Engineer: The target is inosine-5'-monophosphate dehydrogenase from Clostridia, possibly just one domain of it: MILARDIMTTDVVVVHPDDRVGDVVQLFVQEGVTSAVVIDKEGKIKGIITDGDIMAAVRQRRPVFVDLFNSLFVLEDNNDLTTKVQFLTPRPVKDIMTRRVIAVGEDASIAEIAGLMTDHKIKQVPVVREGQLIGLVRRHDIVQAVARNAT

The starting binder is: GVEEIIKEIKKLFKELEKKMDKLEEKVENNEDYREEEEEVKKTFIKIYKELLKLYKALKKDPELAKKYGKQFILMLAYKIAMIKYFIDLLQ

A model of the two together, with the target as the first chain:
């Protein structure tokens, strides 16, 4: 039986509740990730900040391709986007993060984790031990584990 | 260099505009738009990759970073995150 601790990454991208949103956005780009686990100074999970949270914070409406298209076309500032980015950048992560975190223990099976991802429409699941973040399981980690064990 | 990356981004953006127009036309006419949807997705991915190239070039070269400024780099990071999010929505 393959467990969370067998496939999880322990090099988890983390941020803190009072970190600046603008720094988190740059961290996402630098690390090639779309989320970070939010932990306090004791290592306790306080939330998750995602690209979806950032998108919701900069957009007041559902995205349409035309709006995205216009935003990407202008490497010069779009006044509306620039204003929203300037307002959001200094804000603390805790203002926009997702507070309800769906996590598993280190003994959770990959079938259980995959089920949680599907049922809750989430791309990654933190792994905890005694309230402490010890790892992260991504959909990619499950796919890799299945491929390795099929050989 | 950087100027060539920006030129490619502008070219890809014009290609995206054209492909978006064609996709919208087919959707509006109840035509099969699977090919057009795939072409739009491919173009988004190309733009994303070029934006990353630009960002990495600016982060690696202090003189270039100074030339474009912190606000340009920050806006670039937000745009990269936004397009990545939309690529994931298109699946």
């Amino acid at each position: 039986m393959i467990l969370a601790r067998d496939i999880m990454t322990t090099d988890v991208v983390v941020v803190h509740p009072d970190d600046r949103v603008g720094d988190v956005v740059q961290l996402f780009v630098q690390e090639g990730v779309t989320s970070a686990v939010v932990i306090d100074k004791e290592g306790k999970i306080k939330g998750i900040i995602t690209d979806g949270d950032i998108m919701a914070a900069v957009r007041q409406r559902r995205p349409v391709f035309v709006d995205l298209f216009n935003s990407l076309f202008v490497l010069e500032d779009n006044n509306d986007l620039t204003t929203k980015v300037q307002f959001l950048t200094p804000r603390p992560v805790k203002d926009i993060m997702t507070r309800r975190v769906i996590a598993v223990g280190e003994d959770a099976s990959i079938a259980e984790i995959a089920g949680l991802m599907t049922d809750h429409k989430i791309k990654q699941v933190p792994v905890v031990r005694e309230g402490q973040l010890i790892g992260l399981v991504r959909r990619h980690d499950i796919v890799q584990a299945v491929a390795r064990n099929a050989t | 260099g950087v100027e060539e990356i920006i030129k490619e981004i502008k070219k890809l953006f014009k290609e995206l505009e054209k492909k978006m127009d064609k996709l919208e036309e087919k959707v509006e006419n109840n035509e099969d738009y699977r090919e057009e949807e795939e072409e739009v997705k491919k173009t988004f991915i190309k733009i994303y990759k070029e934006l990353l190239k630009l960002y990495k070039a600016l982060k690696k070269d202090p003189e270039l970073a100074k030339k474009y400024g912190k606000q340009f780099i920050l806006m670039l990071a937000y745009k990269i995150a936004m397009i990545k999010y939309f690529i994931d929505l298109l699946q």

Analyst: All structures and effects on binding here are computational predictions, not measurements.

Engineer: I'm curious whether E17D leaves the target bound more firmly than the starting design does.

Analyst: No, just as firmly, by prediction. Glu17, in the binder's first helix, only grazes target Phe69, and the shorter aspartate has no lasting contact, so there seems little to lose. Binder Lys79 gains a salt bridge to target Asp77, but the starting design remains the incumbent.

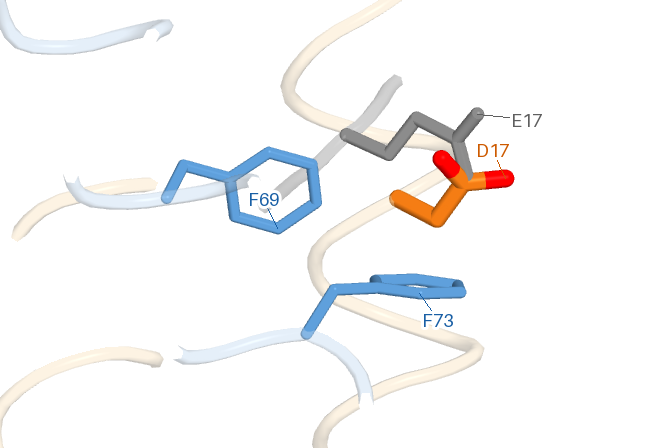
E17D near target Phe69 and Phe73, with the old side chain gray, the new one orange and target residues blue. Here and below, any dashes link polar atoms that lie close in one sampled model; the text follows the consensus of the predictions, so the two can differ.

Engineer: Is E17I+Y55E+L90I likely to strengthen binding?

Analyst: No, it probably weakens it greatly, and no reliable binding arrangement emerges. In the incumbent, second-helix Tyr55 hydrogen-bonds to target Gln26 and lies against Val29 and Gln30, while fourth-helix Leu90 meets target Phe65. Trading that tyrosine ring for a charge may be costly, though the three substitutions can't be separated.

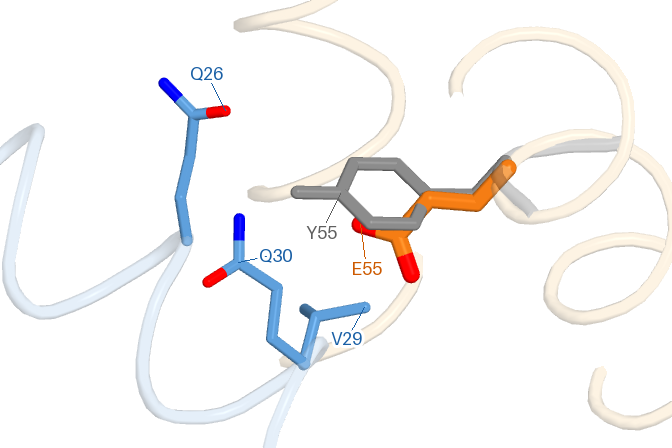
Y55E overlaid on the incumbent's pose, with target Gln26, Val29 and Gln30.

Engineer: I'm thinking about L51M+Y55R+Y78Q. Worth it?

Analyst: Probably not; binding is predicted to fall sharply, with no trustworthy pose. Binder Leu51 has no regular contact, but Tyr78, in the fourth helix, nestles against target Gly22, Val25, Ile54 and Val85 and hydrogen-bonds to Thr89. Glutamine seems a poor match for that greasy pocket, and the binder loses its Tyr55 ring too.

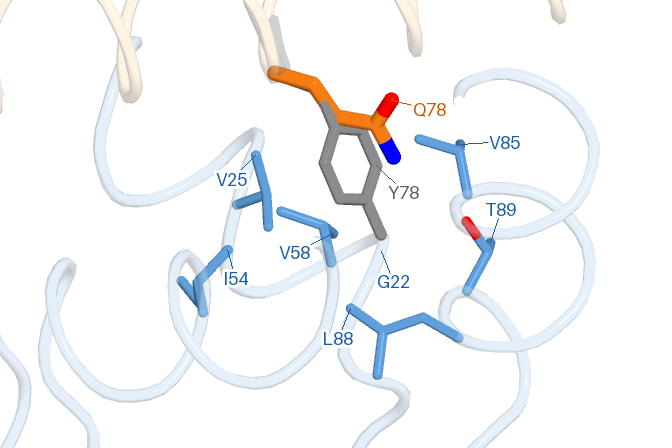
Y78Q overlaid on the incumbent's pose, with target residues including Val25, Ile54, Val85 and Thr89.

Engineer: Does F44V+L52I+D88N hold the target more firmly than the incumbent?

Analyst: No, less firmly, as modelled. In the binder's second helix, Val44 loses phenylalanine's contact with target Leu68, while residue 52 still just brushes target Val29. In the fourth, Asn88 removes a like charge near target Asp51 but sacrifices the salt bridge to Lys123. New contacts elsewhere apparently don't compensate.

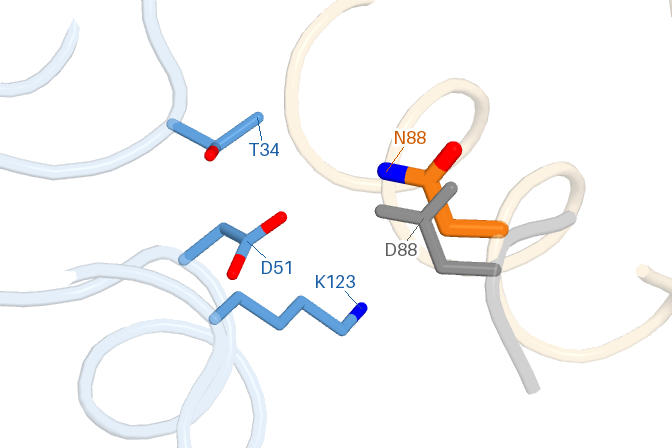
D88N with target Thr34, Asp51 and Lys123.

Engineer: Would A77W be likely to strengthen binding?

Analyst: No, it probably weakens it drastically, leaving no credible complex. Ala77, in the binder's fourth helix, sits against target Gln26. This lone substitution suggests the helix lies too close there to accommodate tryptophan.

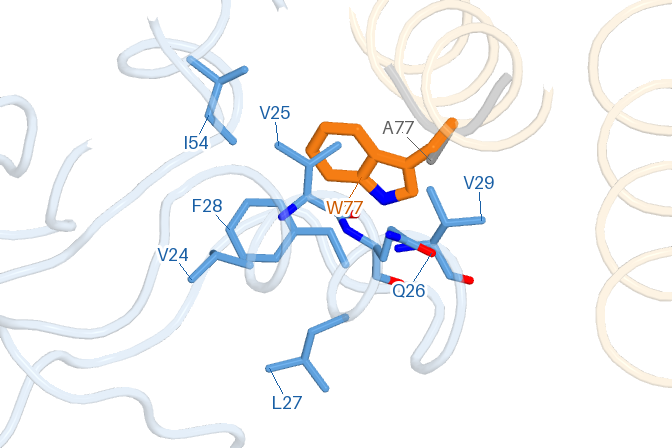
A77W overlaid on the incumbent's pose, with target Val25, Gln26, Val29 and their neighbours.

Engineer: Is Y55M+A77D+L90H worth making?

Analyst: Probably not; a steep fall in binding is predicted, and the binder finds no dependable position. Methionine can't reproduce Tyr55's hydroxyl bond to target Gln26, aspartate puts a charge into Ala77's apparently tight space, and histidine is more polar than the Leu90 beside target Phe65. Any of these could contribute.

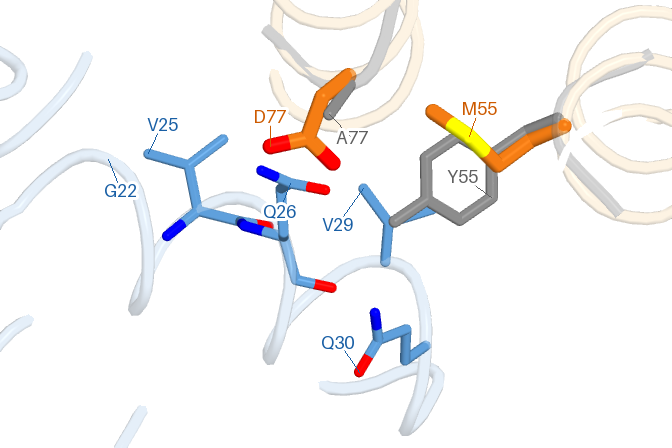
Y55M and A77D overlaid on the incumbent's pose, with target residues including Gln26, Val29 and Gln30.

Engineer: I'd like to know whether A81V gives a firmer hold.

Analyst: Yes, firmer, according to the prediction. Ala81, in the binder's fourth helix, hardly reaches target Val25, whereas valine settles against target Asp51 and Ile54. Its two extra methyl groups plausibly fill spare room. Binder Lys84 loses contact with target Thr34, and Lys79 gains a salt bridge to target Asp77. The design with A81V becomes the incumbent.

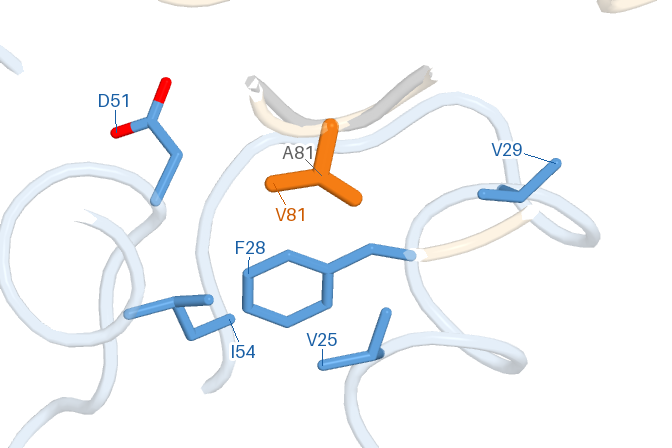
A81V with target Val25, Phe28, Val29, Asp51 and Ile54.

Engineer: Is I6Q+F44I+A77E likely to improve binding?

Analyst: No, it probably makes it far weaker, with no convincing pose. Neither Ile6, in the binder's first helix, nor Phe44 consistently touches the target in the incumbent. Crowding target Gln26 with glutamate is a plausible cause, though the other substitutions could disturb the binder's fold.

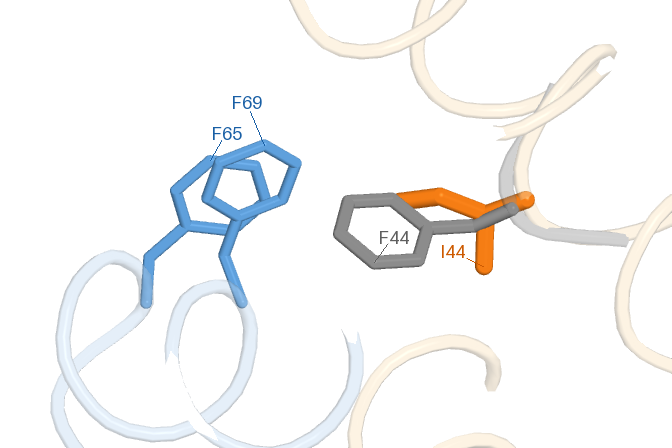
F44I overlaid on the incumbent's pose, with target Phe65 and Phe69.

Engineer: What about M20V+M75I+Y78F? Worth it?

Analyst: Not for binding; no real change is expected. Binder Phe78 keeps the ring's contacts with target Val25, Ile54, Val58 and Val85, losing the Thr89 hydrogen bond but adding Leu88. Nearby, binder Ile75 keeps target Thr82 and Val85 but misses Leu81, while first-helix Val20 picks up target Phe69. Gains and losses may cancel, and the incumbent stays.

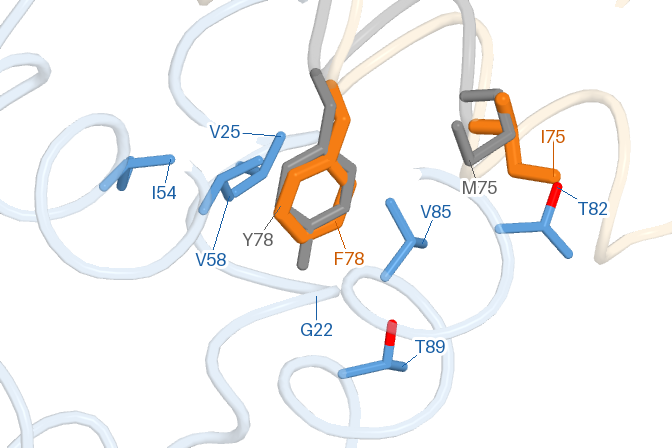
Y78F and M75I with target residues including Val25, Ile54, Thr82, Val85 and Thr89.

Engineer: Does I80V leave the target more firmly bound?

Analyst: No, about as firmly, by prediction. Either side chain at this fourth-helix position rests on target Val29, so isoleucine's extra carbon seems dispensable. Binder Phe13 also picks up target Phe69, but the incumbent is unchanged.

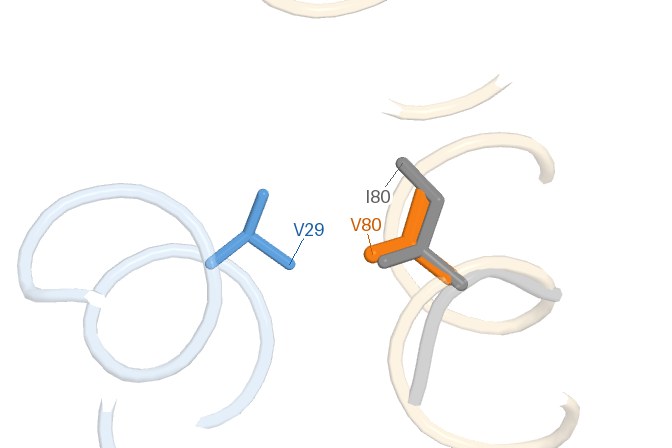
I80V with target Val29.

Engineer: Is K79R likely to strengthen binding?

Analyst: No, it's probably neutral. Lys79, on the binder's fourth helix, forms a salt bridge with Asp77 in a target loop. Arginine instead leans on target Leu75 and hydrogen-bonds to its backbone. That looks like an even exchange, and lysine stays.

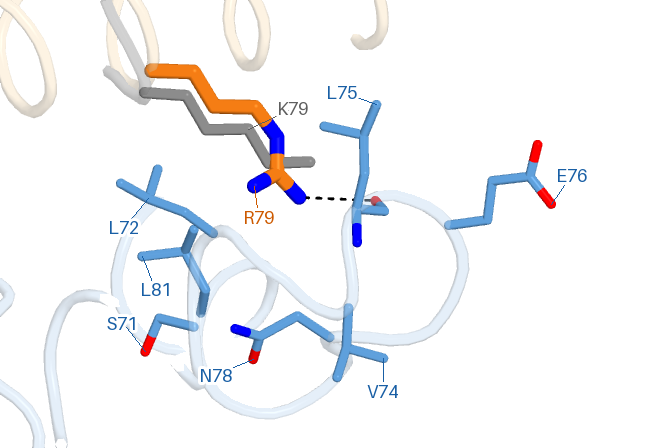
K79R with target residues including Val74, Leu75 and Glu76.

Engineer: I'm considering A77K+K79F+I83V. Worth it?

Analyst: Probably not; binding is predicted to drop heavily, and no pose can be trusted. Phenylalanine can't keep Lys79's salt bridge to target Asp77, while binder Ile83 has no stable contact to lose. Lysine in place of Ala77 may crowd target Gln26. Large losses have accompanied aromatic, acidic and basic replacements there, which suggests size matters more than charge.

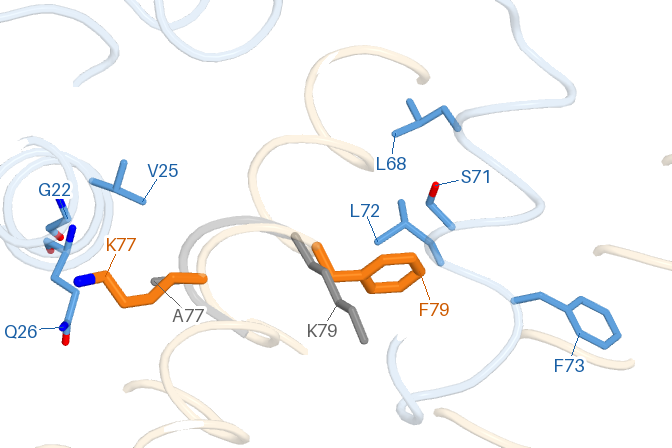
K79F and A77K overlaid on the incumbent's pose, with target residues including Gln26, Leu68 and Leu72.

Engineer: I'm curious whether L52Y+M82E+F86A binds more firmly than the incumbent.

Analyst: No, less firmly in the prediction, and the binder shifts. Its Tyr52 makes fuller contact with target Val29. In the fourth helix, however, Glu82 keeps target Met55 but loses Leu81, and Ala86 gives up phenylalanine's contact with target Leu68. Binder Leu74, Met75 and Lys79 each lose a contact too. Removing nonpolar surface and adding charge may loosen the whole helix.

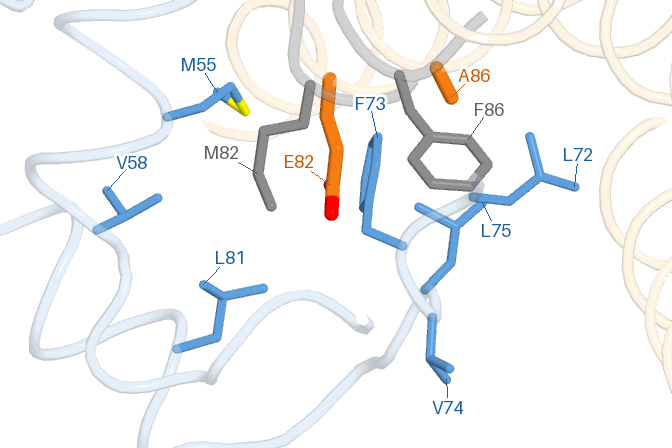
M82E and F86A with target residues including Met55, Val58 and Leu81.

Engineer: Is L54V+L74F+Y78H likely to help binding?

Analyst: No, it probably weakens it. Binder residue 54 makes no persistent contact either way. Fourth-helix Phe74 keeps target Gly22 and Thr89 and swaps Val85 for Gln26. Binder His78 retains target Val25 and Val85 but loses Ile54, Val58 and the Thr89 hydrogen bond. The smaller, more polar ring may fill the pocket poorly, though it isn't tested alone.

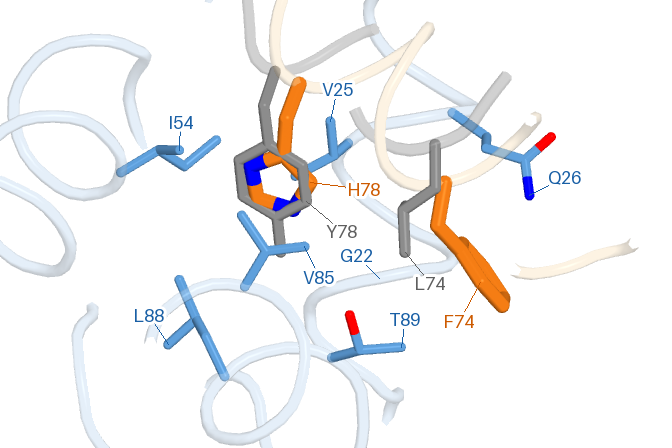
Y78H and L74F with target residues including Gly22, Val25, Ile54, Val85 and Thr89.

Engineer: I'm thinking about F13Y+L74M+Y78F. Worth it?

Analyst: Probably, yes. A gain in binding is predicted, making this the incumbent. Binder Phe78 again trades the Thr89 hydrogen bond for contact with target Leu88. Flexible Met74 touches target Gly22, Gln26 and Thr89, giving up Val85, and binder Gln71 now meets target Gln86. First-helix residue 13 has no consistent contact before or after.

No single substitution earns the credit. Y78F also appears in a neutral round, and Phe74 reaches the same target residues as Met74 in a losing one, so contacts alone don't explain the gain.

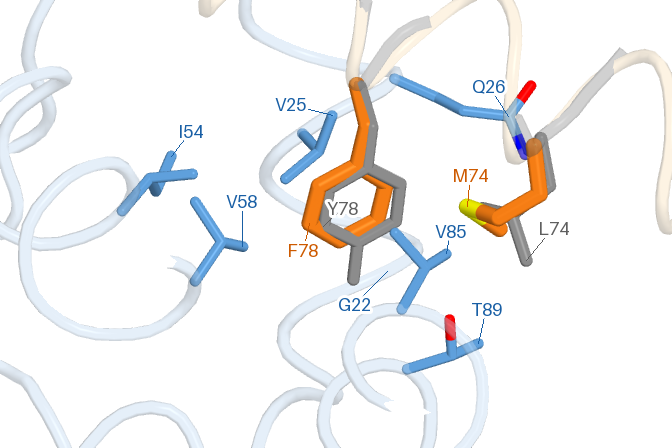
Y78F and L74M with target residues including Gly22, Gln26, Ile54, Val85 and Thr89.

Engineer: Which design is best overall?

Analyst: The one carrying F13Y+L74M+Y78F+A81V, which is predicted to bind far better than the start, with a confidently modelled interface: GVEEIIKEIKKLYKELEKKMDKLEEKVENNEDYREEEEEVKKTFIKIYKELLKLYKALKKDPELAKKYGKQFIMMLAFKIVMIKYFIDLLQ

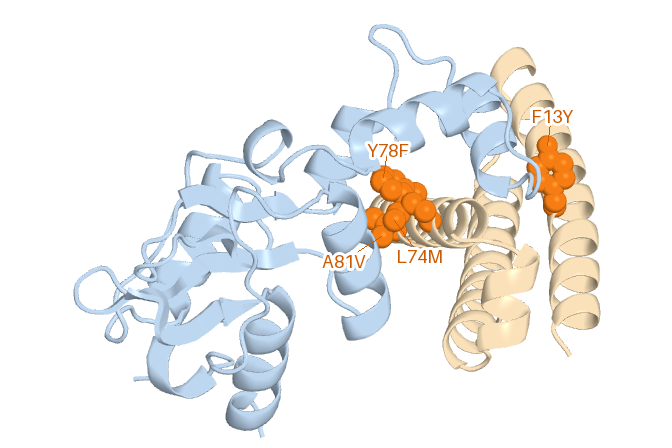
The final complex, with the target pale blue, the binder pale orange and side chains that differ from the start as orange spheres.

Engineer: So what does this target want from a binder?

Analyst: The predictions favor a largely nonpolar face on the binder's fourth helix. At its centre is a phenylalanine or tyrosine ring at 78, among target Val25, Ile54, Val58 and Val85. Beside it they favor small Ala77 against target Gln26, and valine over alanine at 81, the only gain traced to one substitution. Binder Met74, Met75, Met82, Tyr85 and Phe86 extend that face, and second-helix Tyr55 adds packing and hydrogen bonds around target Gln26 and Gln30. Lysine or arginine suits binder position 79, and isoleucine or valine suits 80.

The clearest thing to avoid is bulk at binder position 77. Replacing Tyr55, putting glutamine or histidine at 78, or stripping nonpolar surface from 82 and 86 also looks unfavorable, though that evidence comes only from combined substitutions.